The starting design is a nanobody set against the N-terminal domain-containing SseB protein from Streptomycetaceae. Every structure and binding effect described here is computed, and none has been measured.

Target sequence: MTEPDPGDISPLTREIDRLLADEGDPRALLSALLAARLYCERPERVGFAAIGPPGGGVVPVFTSEEQLALFVRGGCDWFAVEGADLVRLLPPGYDIAIDLAGPTPVRLRASLWNAEAADG

Starting nanobody: QVQLVESGGGLVQAGGSLRLSCAASGFTFSIIYMAWFRRAPGKEREFVAAIRVSNGKTFYTDSVKGRFTISRDHAKNTVSLQMNSLRPEDTAVYYCAALILVTRGSRYVIDFYWGQGTRVTVSA

Backbone model:
Amino acid sequence: MTEPDPGDISPLTREIDRLLADEGDPRALLSALLAARLYCERPERVGFAAIGPPGGGVVPVFTSEEQLALFVRGGCDWFAVEGADLVRLLPPGYDIAIDLAGPTPVRLRASLWNAEAADG
Amino acid sequence: QVQLVESGGGLVQAGGSLRLSCAASGFTFSIIYMAWFRRAPGKEREFVAAIRVSNGKTFYTDSVKGRFTISRDHAKNTVSLQMNSLRPEDTAVYYCAALILVTRGSRYVIDFYWGQGTRVTVSA
Repeated sequence: MTEPDPGDISPLTREIDRLLADEGDPRALLSALLAARLYCERPERVGFAAIGPPGGGVVPVFTSEEQLALFVRGGCDWFAVEGADLVRLLPPGYDIAIDLAGPTPVRLRASLWNAEAADG
Repeated sequence: QVQLVESGGGLVQAGGSLRLSCAASGFTFSIIYMAWFRRAPGKEREFVAAIRVSNGKTFYTDSVKGRFTISRDHAKNTVSLQMNSLRPEDTAVYYCAALILVTRGSRYVIDFYWGQGTRVTVSA
């Protein structure tokens, strides 16, 4: 009897988990983000659903339809986007929050993909 | 205030060496990695080297392996990049970076701080 897979953990989730365990390759987080297929709630206006003010705003994204469903409850219109497109299309200064309804919600600061973001 | 300050850049002939240093100050959060990136004229910033703070494990981009050595002073939040056998293609502004993990209960924030950069020019 073969052991079942541990589940369909996205490569991005796997790299985040490795980072949180003080393991992994620092290059792998950004690469996994850029290559990830991310699910987003579709807002009434063109763009991304966001929480918070400009410059401090956060876009909730999800590594699976299941994670999105846990967050929005009761269904929603949604779309999928590649991480590379997401970070290119986000307004300046916006962070992303990954799997907010999951066991290990993580906020990735915009400075991770935007070296021009103000730091100190 | 959180700062990363690079030093040690300059002009050097091909085949020469430089040592870059980066001092981190004002961090009240756990730095997990310290790293060097570089940006050549007209290009995007690219990864050069990193060191894991907890155990000293190092990572390098292929084009610098065997020529560059990243090291860290455990007693200080400083990191150095020894650059040997420099080539004109290594000409760039070099940036120190720190990957930060902030933990608040069951929630995590992953952040990346950048220095202002130090210019390295390698002449033929």

Numbering is sequential along each chain and follows no antibody scheme. In CDR3, the backbones of binder Y108 and I110 pair with the target from P105 to R109, a stretch that includes a short strand, while CDR3 side chains cover target L19 and L20 on a neighbouring helix. CDR1 and CDR2 meet the target's acidic loop from D22 to P26, and the framework reaches the region around target A115. Each design is compared with its parent, the best design so far.

## Design 1: F112P

Binder F112, late in CDR3, lies against target S111 and L112 and hydrogen bonds to S111 through its backbone. Proline here is predicted to be severely damaging. The nanobody cannot be placed with confidence, so there are no new contacts to read. Proline lacks both the aromatic ring and the backbone NH, and it restricts the loop; any of these could matter.

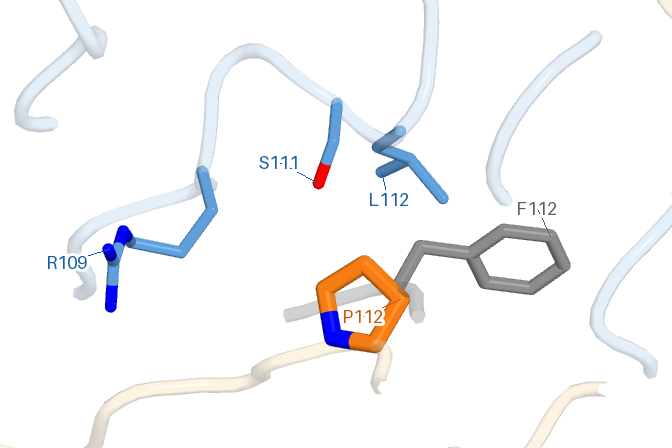
F112P beside target R109, S111 and L112, with the old side chain in gray, the new one in orange and target residues in blue. Dashes in these pictures mark polar contacts in a single prediction; the text counts only contacts that most of the models share.

## Design 2: S54D

In CDR2, binder S54 hydrogen bonds to target D22. Aspartate is predicted to destabilize the complex greatly, and no reliable binding arrangement emerges. A likely cause is repulsion, since a carboxylate replaces a hydrogen-bond donor beside an acidic residue.

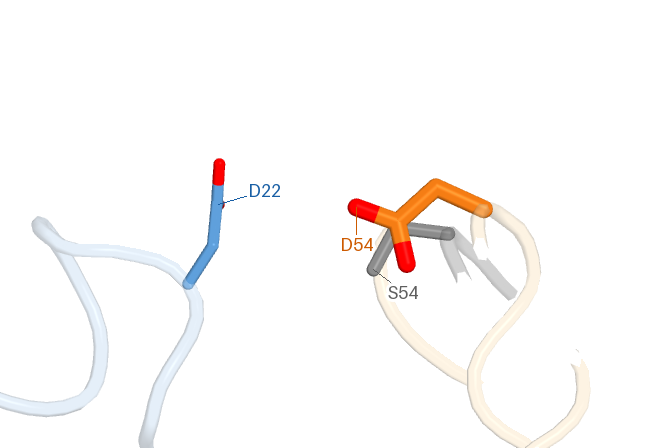
S54D with target D22.

## Design 3: Y33F

Binder Y33 in CDR1 touches target L19 and P26 and hydrogen bonds to the backbone of E23 and G24. With its hydroxyl removed, the modelled interface improves, and Y33F is carried forward.

F33 keeps only the P26 contact. Binder A50 now meets P26 too, while the salt bridge from binder R39 to target E116 is lost. The hydroxyl may have cost more to bury than its bonds repaid, or it may have hindered the fit of the target loop against CDR2.

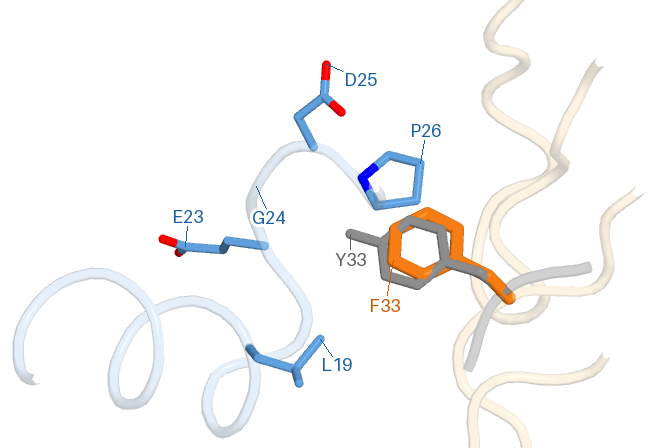
Y33F with target L19 and the loop from E23 to P26.

## Design 4: S54N

This mutation puts a neutral amide in place of binder S54, the hydrogen-bond partner of target D22. The modelled interaction gets much weaker. N54 still bonds to D22 and also presses against it, but a salt bridge that binder R52 makes with D22 in the parent disappears. Together with S54D, this suggests that size matters here as well as charge.

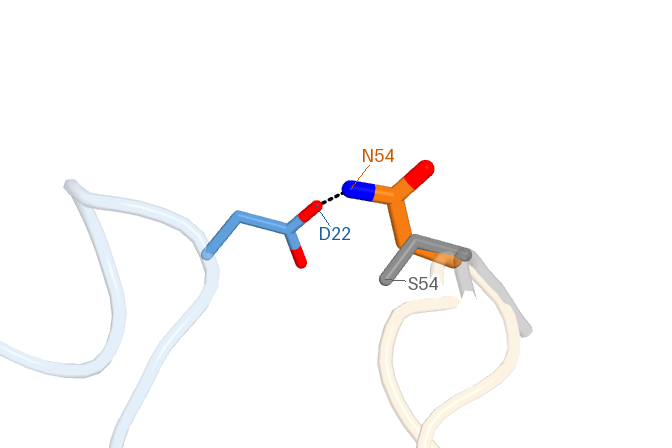
S54N next to target D22.

## Design 5: I110M

Binder I110 sits among target L19, L29, V106 and L108, with its backbone bonded to target R107 and R109. Methionine is predicted to be deleterious. It preserves the backbone pairing but exchanges L29 for L20. Elsewhere, binder R52 loses its salt bridge and binder W114 leaves target A118. The longer, flexible chain probably fits this hydrophobic patch less neatly.

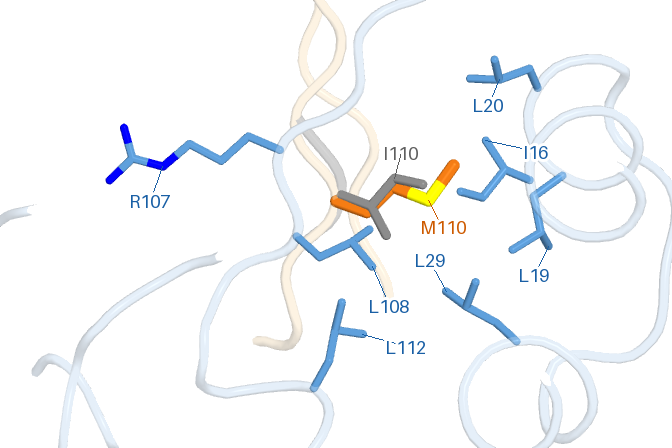
I110M among target residues including L19, L20, L29 and L108.

## Design 6: Y108P

The ring of binder Y108 rests on target L20, T104 and V106, and its backbone bonds to target P105 and R107. With proline, the modelled interface deteriorates. The T104 contact and the bond to P105 go, while the rest remain. Proline has no NH to donate, which plausibly frays this end of the pairing.

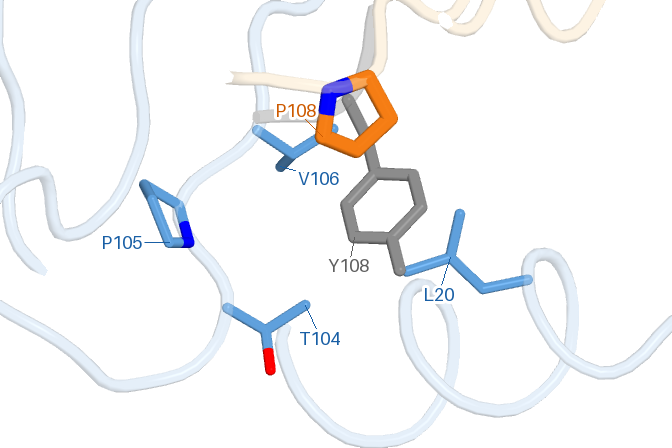
Y108P with target L20, T104, P105 and V106.

## Design 7: R52G

Binder R52 in CDR2 lies along target D22 and E23, forming a salt bridge with D22 and a hydrogen bond to the G24 backbone. Glycine is predicted to destabilize the complex. It makes no lasting target contact. Binder F33 and F59 pick up target G24 and R27, respectively, but binder A50, I110 and W114 all lose some packing. The rearrangement apparently cannot make up for the arginine's hold on the acidic loop.

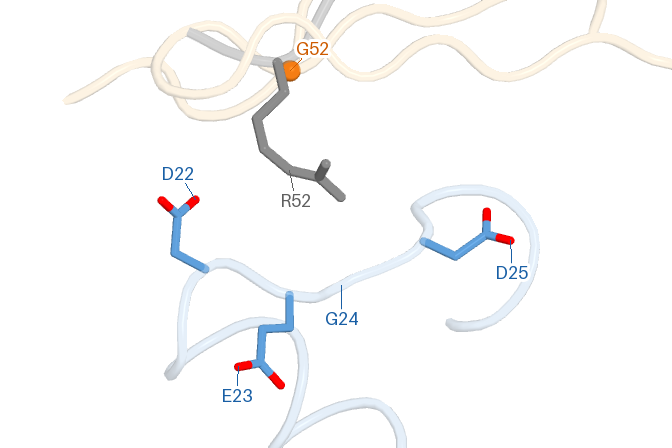
R52G beside the target loop from D22 to D25.

## Design 8: R107Y

Binder R107 in CDR3 only grazes target P105. Tyrosine is predicted to be advantageous, and this design, carrying Y33F and R107Y, becomes the parent.

The new ring lies against P105 and the target's own R107, and binder R52 gains a hydrogen bond to the backbone of target D22. An aromatic face suits both a proline ring and an arginine side chain. The gain may come from that packing, from removing a positive charge near a target arginine, or from both.

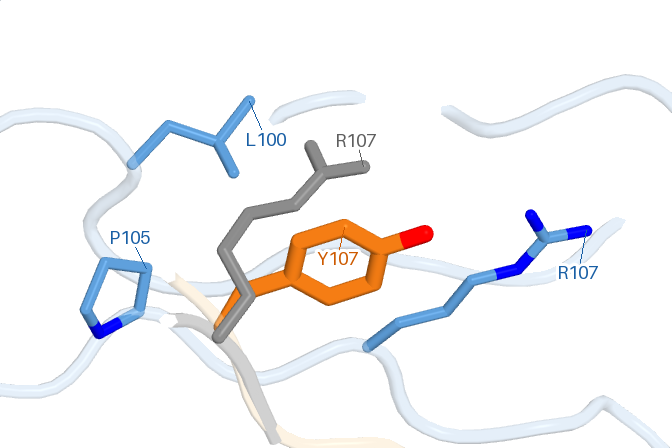
Binder R107Y with target L100, P105 and R107.

## Design 9: R52K

Binder R52 now bonds to the backbone of target D22 and G24, in addition to its salt bridge and packing. Lysine conserves the charge. The modelled interaction gets weaker, with K52 retaining only the bond to the D22 backbone, although binder F33 gains contact with target G24. Charge alone seems insufficient: arginine's flat guanidinium group can span acceptors that lysine's compact amine does not reach together.

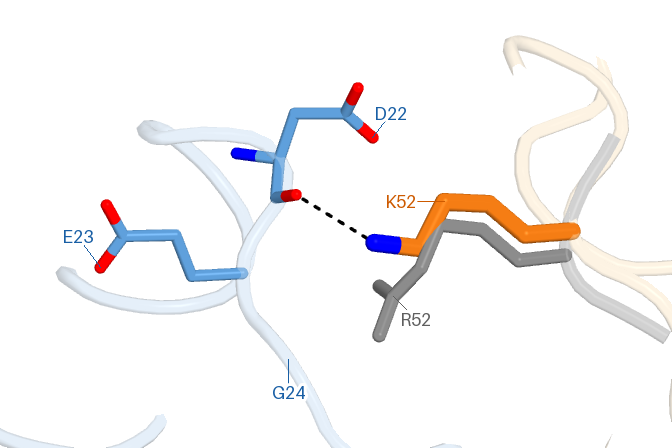
R52K with target D22, E23 and G24.

## Design 10: F33Y

This mutation restores the hydroxyl to binder F33, whose ring rests on target P26. It is predicted to be damaging. Y33 regains target L19 and the G24 backbone bond, but binder F47 loses target P26, and binder R52 loses its packing and backbone bond with target D22. As in the earlier comparison, the hydroxyl appears to make its contacts at its neighbours' expense.

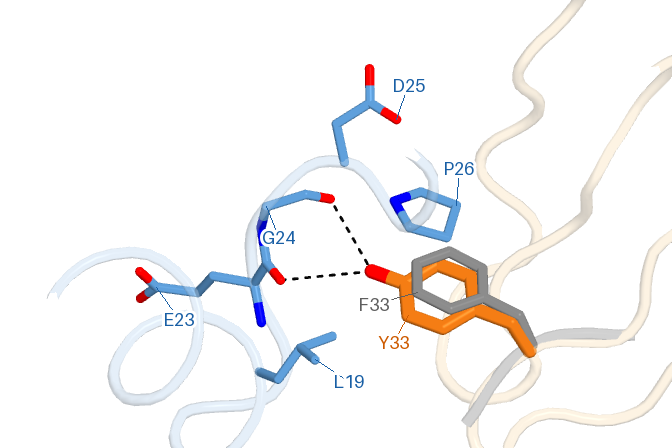
F33Y near target L19 and residues E23 to P26.

## Design 11: Y107V

Valine replaces binder Y107, which lies on target P105 and R107. The change is predicted to be neutral, and the parent keeps tyrosine. V107 touches target P105 and V106, suggesting that a small nonpolar group can serve about as well as the ring.

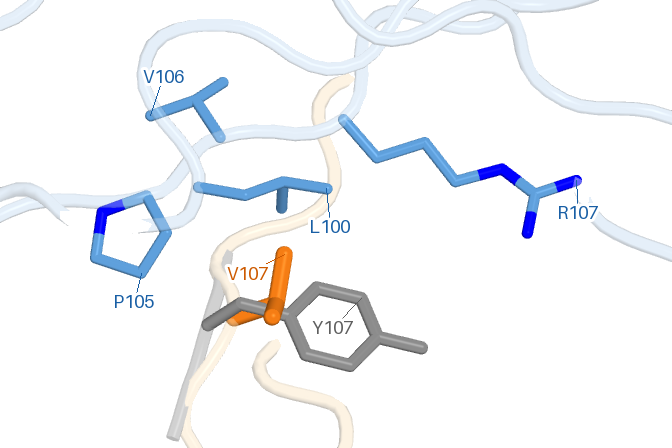
Binder Y107V with target L100, P105, V106 and R107.

## Design 12: R52F

Here phenylalanine takes the place of binder R52 and its contacts with target D22, E23 and G24. The modelled interface deteriorates sharply. F52 touches only target P26. The penalty is larger than for glycine in an earlier parent, perhaps because the ring both removes the polar bonds and forces nonpolar bulk next to an acidic loop.

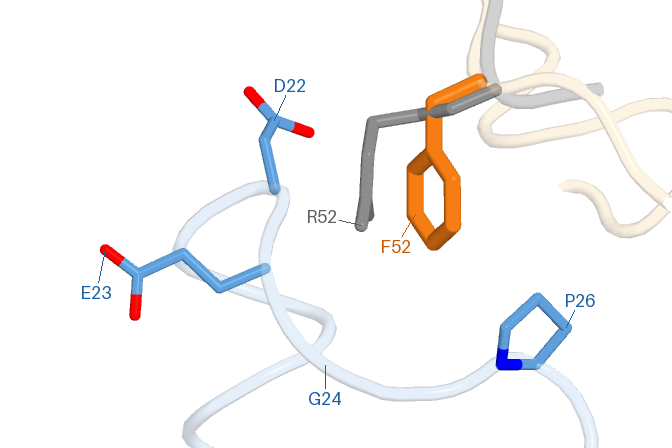
R52F with target D22, E23, G24 and P26.

## Design 13: Y107L

Binder Y107, against target P105 and R107, becomes leucine. This is predicted to be tolerated with no clear gain, so the parent stands. L107 contacts target P105, V106 and R107. Since tyrosine, valine and leucine fare alike, their advantage over arginine probably lies in offering an uncharged surface for packing.

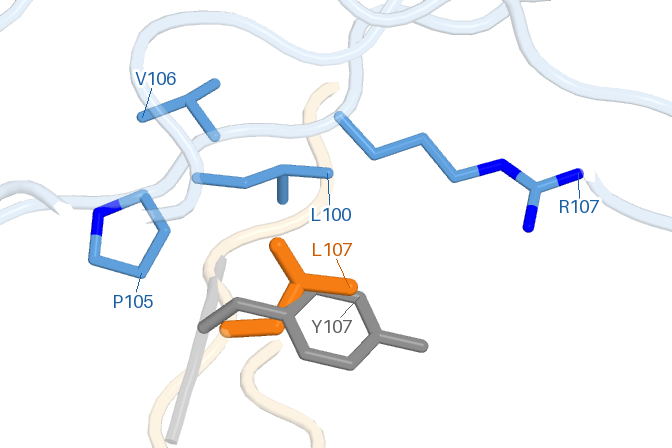
Binder Y107L beside target L100 and P105 to R107.

## Design 14: V109W

Binder V109 sits between the backbone-paired residues of CDR3 and touches target R109. Tryptophan is predicted to be strongly deleterious. It reaches target R107 as well as R109, and binder F33 gains target L19, while binder R52 loses its bond to the D22 backbone. These contacts do not readily explain so large a penalty, though the bulky ring might shift how the nanobody sits.

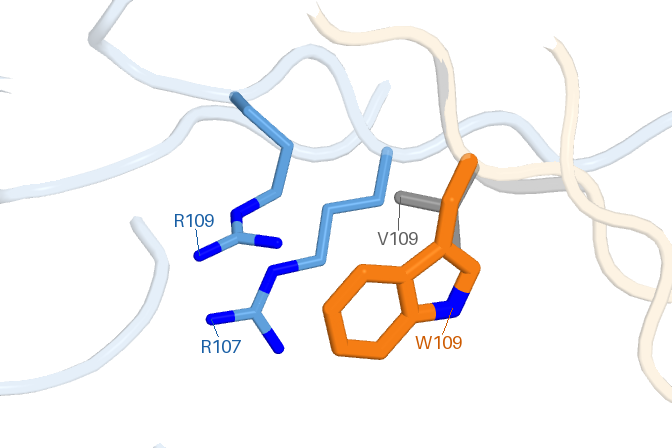
Binder V109W with target R107 and R109.

## Design 15: S106T

Binder S106 in CDR3 makes only glancing contact with target P105. With threonine the modelled interaction is essentially unchanged, and serine stays. T106 is just as peripheral, so its added methyl probably has little to act on.

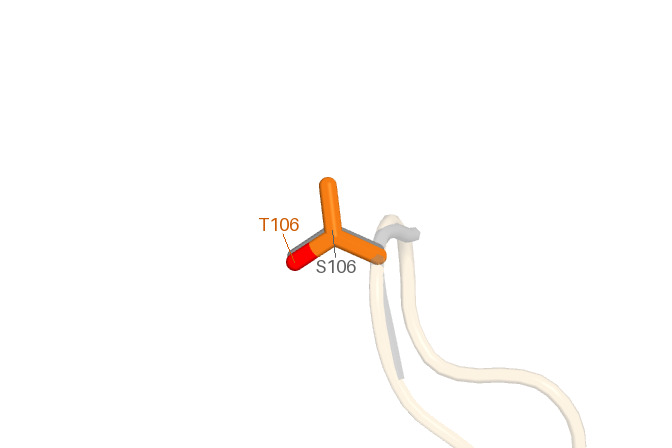
S106T, with no target residue near enough to be drawn.

## Design 16: I110V

Valine shortens binder I110 where it meets target L19, L29, V106 and L108. The mutation is predicted to be neutral and is not carried forward. V110 keeps the backbone pairing and touches target L19, L108 and L112, while binder L99 loses target L19. Unlike methionine, valine shares isoleucine's beta branching, which may help it support the extended backbone.

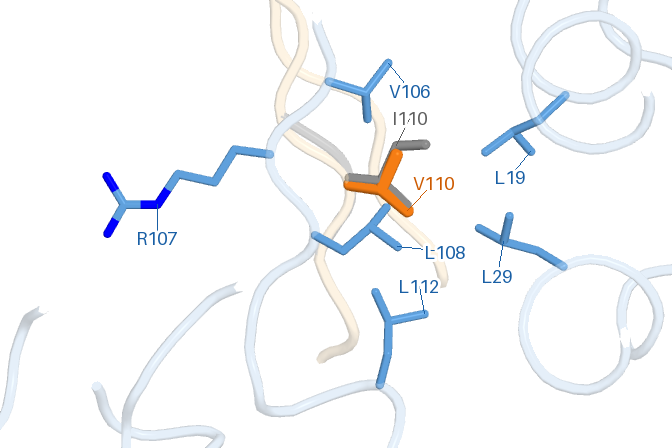
I110V among target L19, L29, V106, R107, L108 and L112.

## Design 17: F33A

Alanine removes the ring with which binder F33 meets target P26. This is predicted to destabilize the complex severely. A33 still touches P26, and the backbone of binder Y60 gains a bond to target R27, but binder F47 loses P26 and binder R52 loses its bond to the D22 backbone. The same losses accompany the milder F33Y, so the missing bulk of the ring probably adds to the cost.

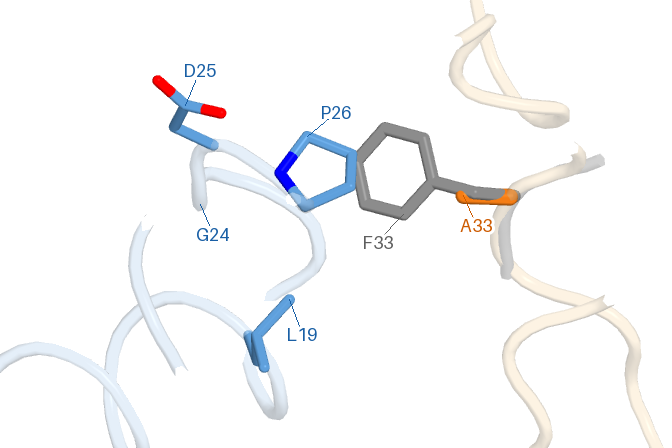
F33A with target L19, G24, D25 and P26.

## What the predictions favor

The best of the series is design 8, which carries Y33F and R107Y. Its interface is modelled with confidence and is predicted to be far more favorable than that of the start.

Final nanobody: QVQLVESGGGLVQAGGSLRLSCAASGFTFSIIFMAWFRRAPGKEREFVAAIRVSNGKTFYTDSVKGRFTISRDHAKNTVSLQMNSLRPEDTAVYYCAALILVTRGSYYVIDFYWGQGTRVTVSA

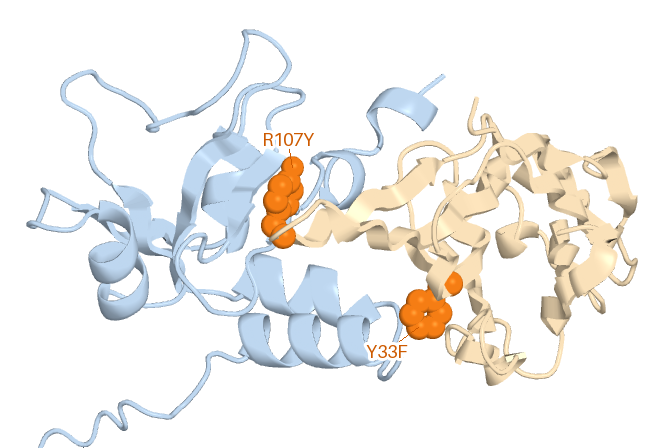
The whole final complex, with the target in pale blue, the binder in pale orange and the mutated side chains F33 and Y107 as orange spheres.

At the target's acidic loop, the predictions favor arginine at binder position 52, to engage D22 and the nearby backbone, and a small serine at 54. Position 33 does best with phenylalanine against target P26, supplying a ring without a hydroxyl. Lysine falls short at 52, and the changes most to be avoided here are phenylalanine at 52, aspartate or asparagine at 54, and alanine at 33.

Along the target's strand, the predictions favor a CDR3 backbone free to hydrogen bond, with binder Y108 and F112 retained and proline kept out of both positions. Position 110 suits a beta-branched hydrophobic residue, isoleucine or valine, better than methionine, and position 109 suits compact valine far better than tryptophan. There is more freedom at the edge: binder position 106 accepts serine or threonine, and 107 accepts tyrosine, leucine or valine, each an uncharged side chain able to lie against target P105.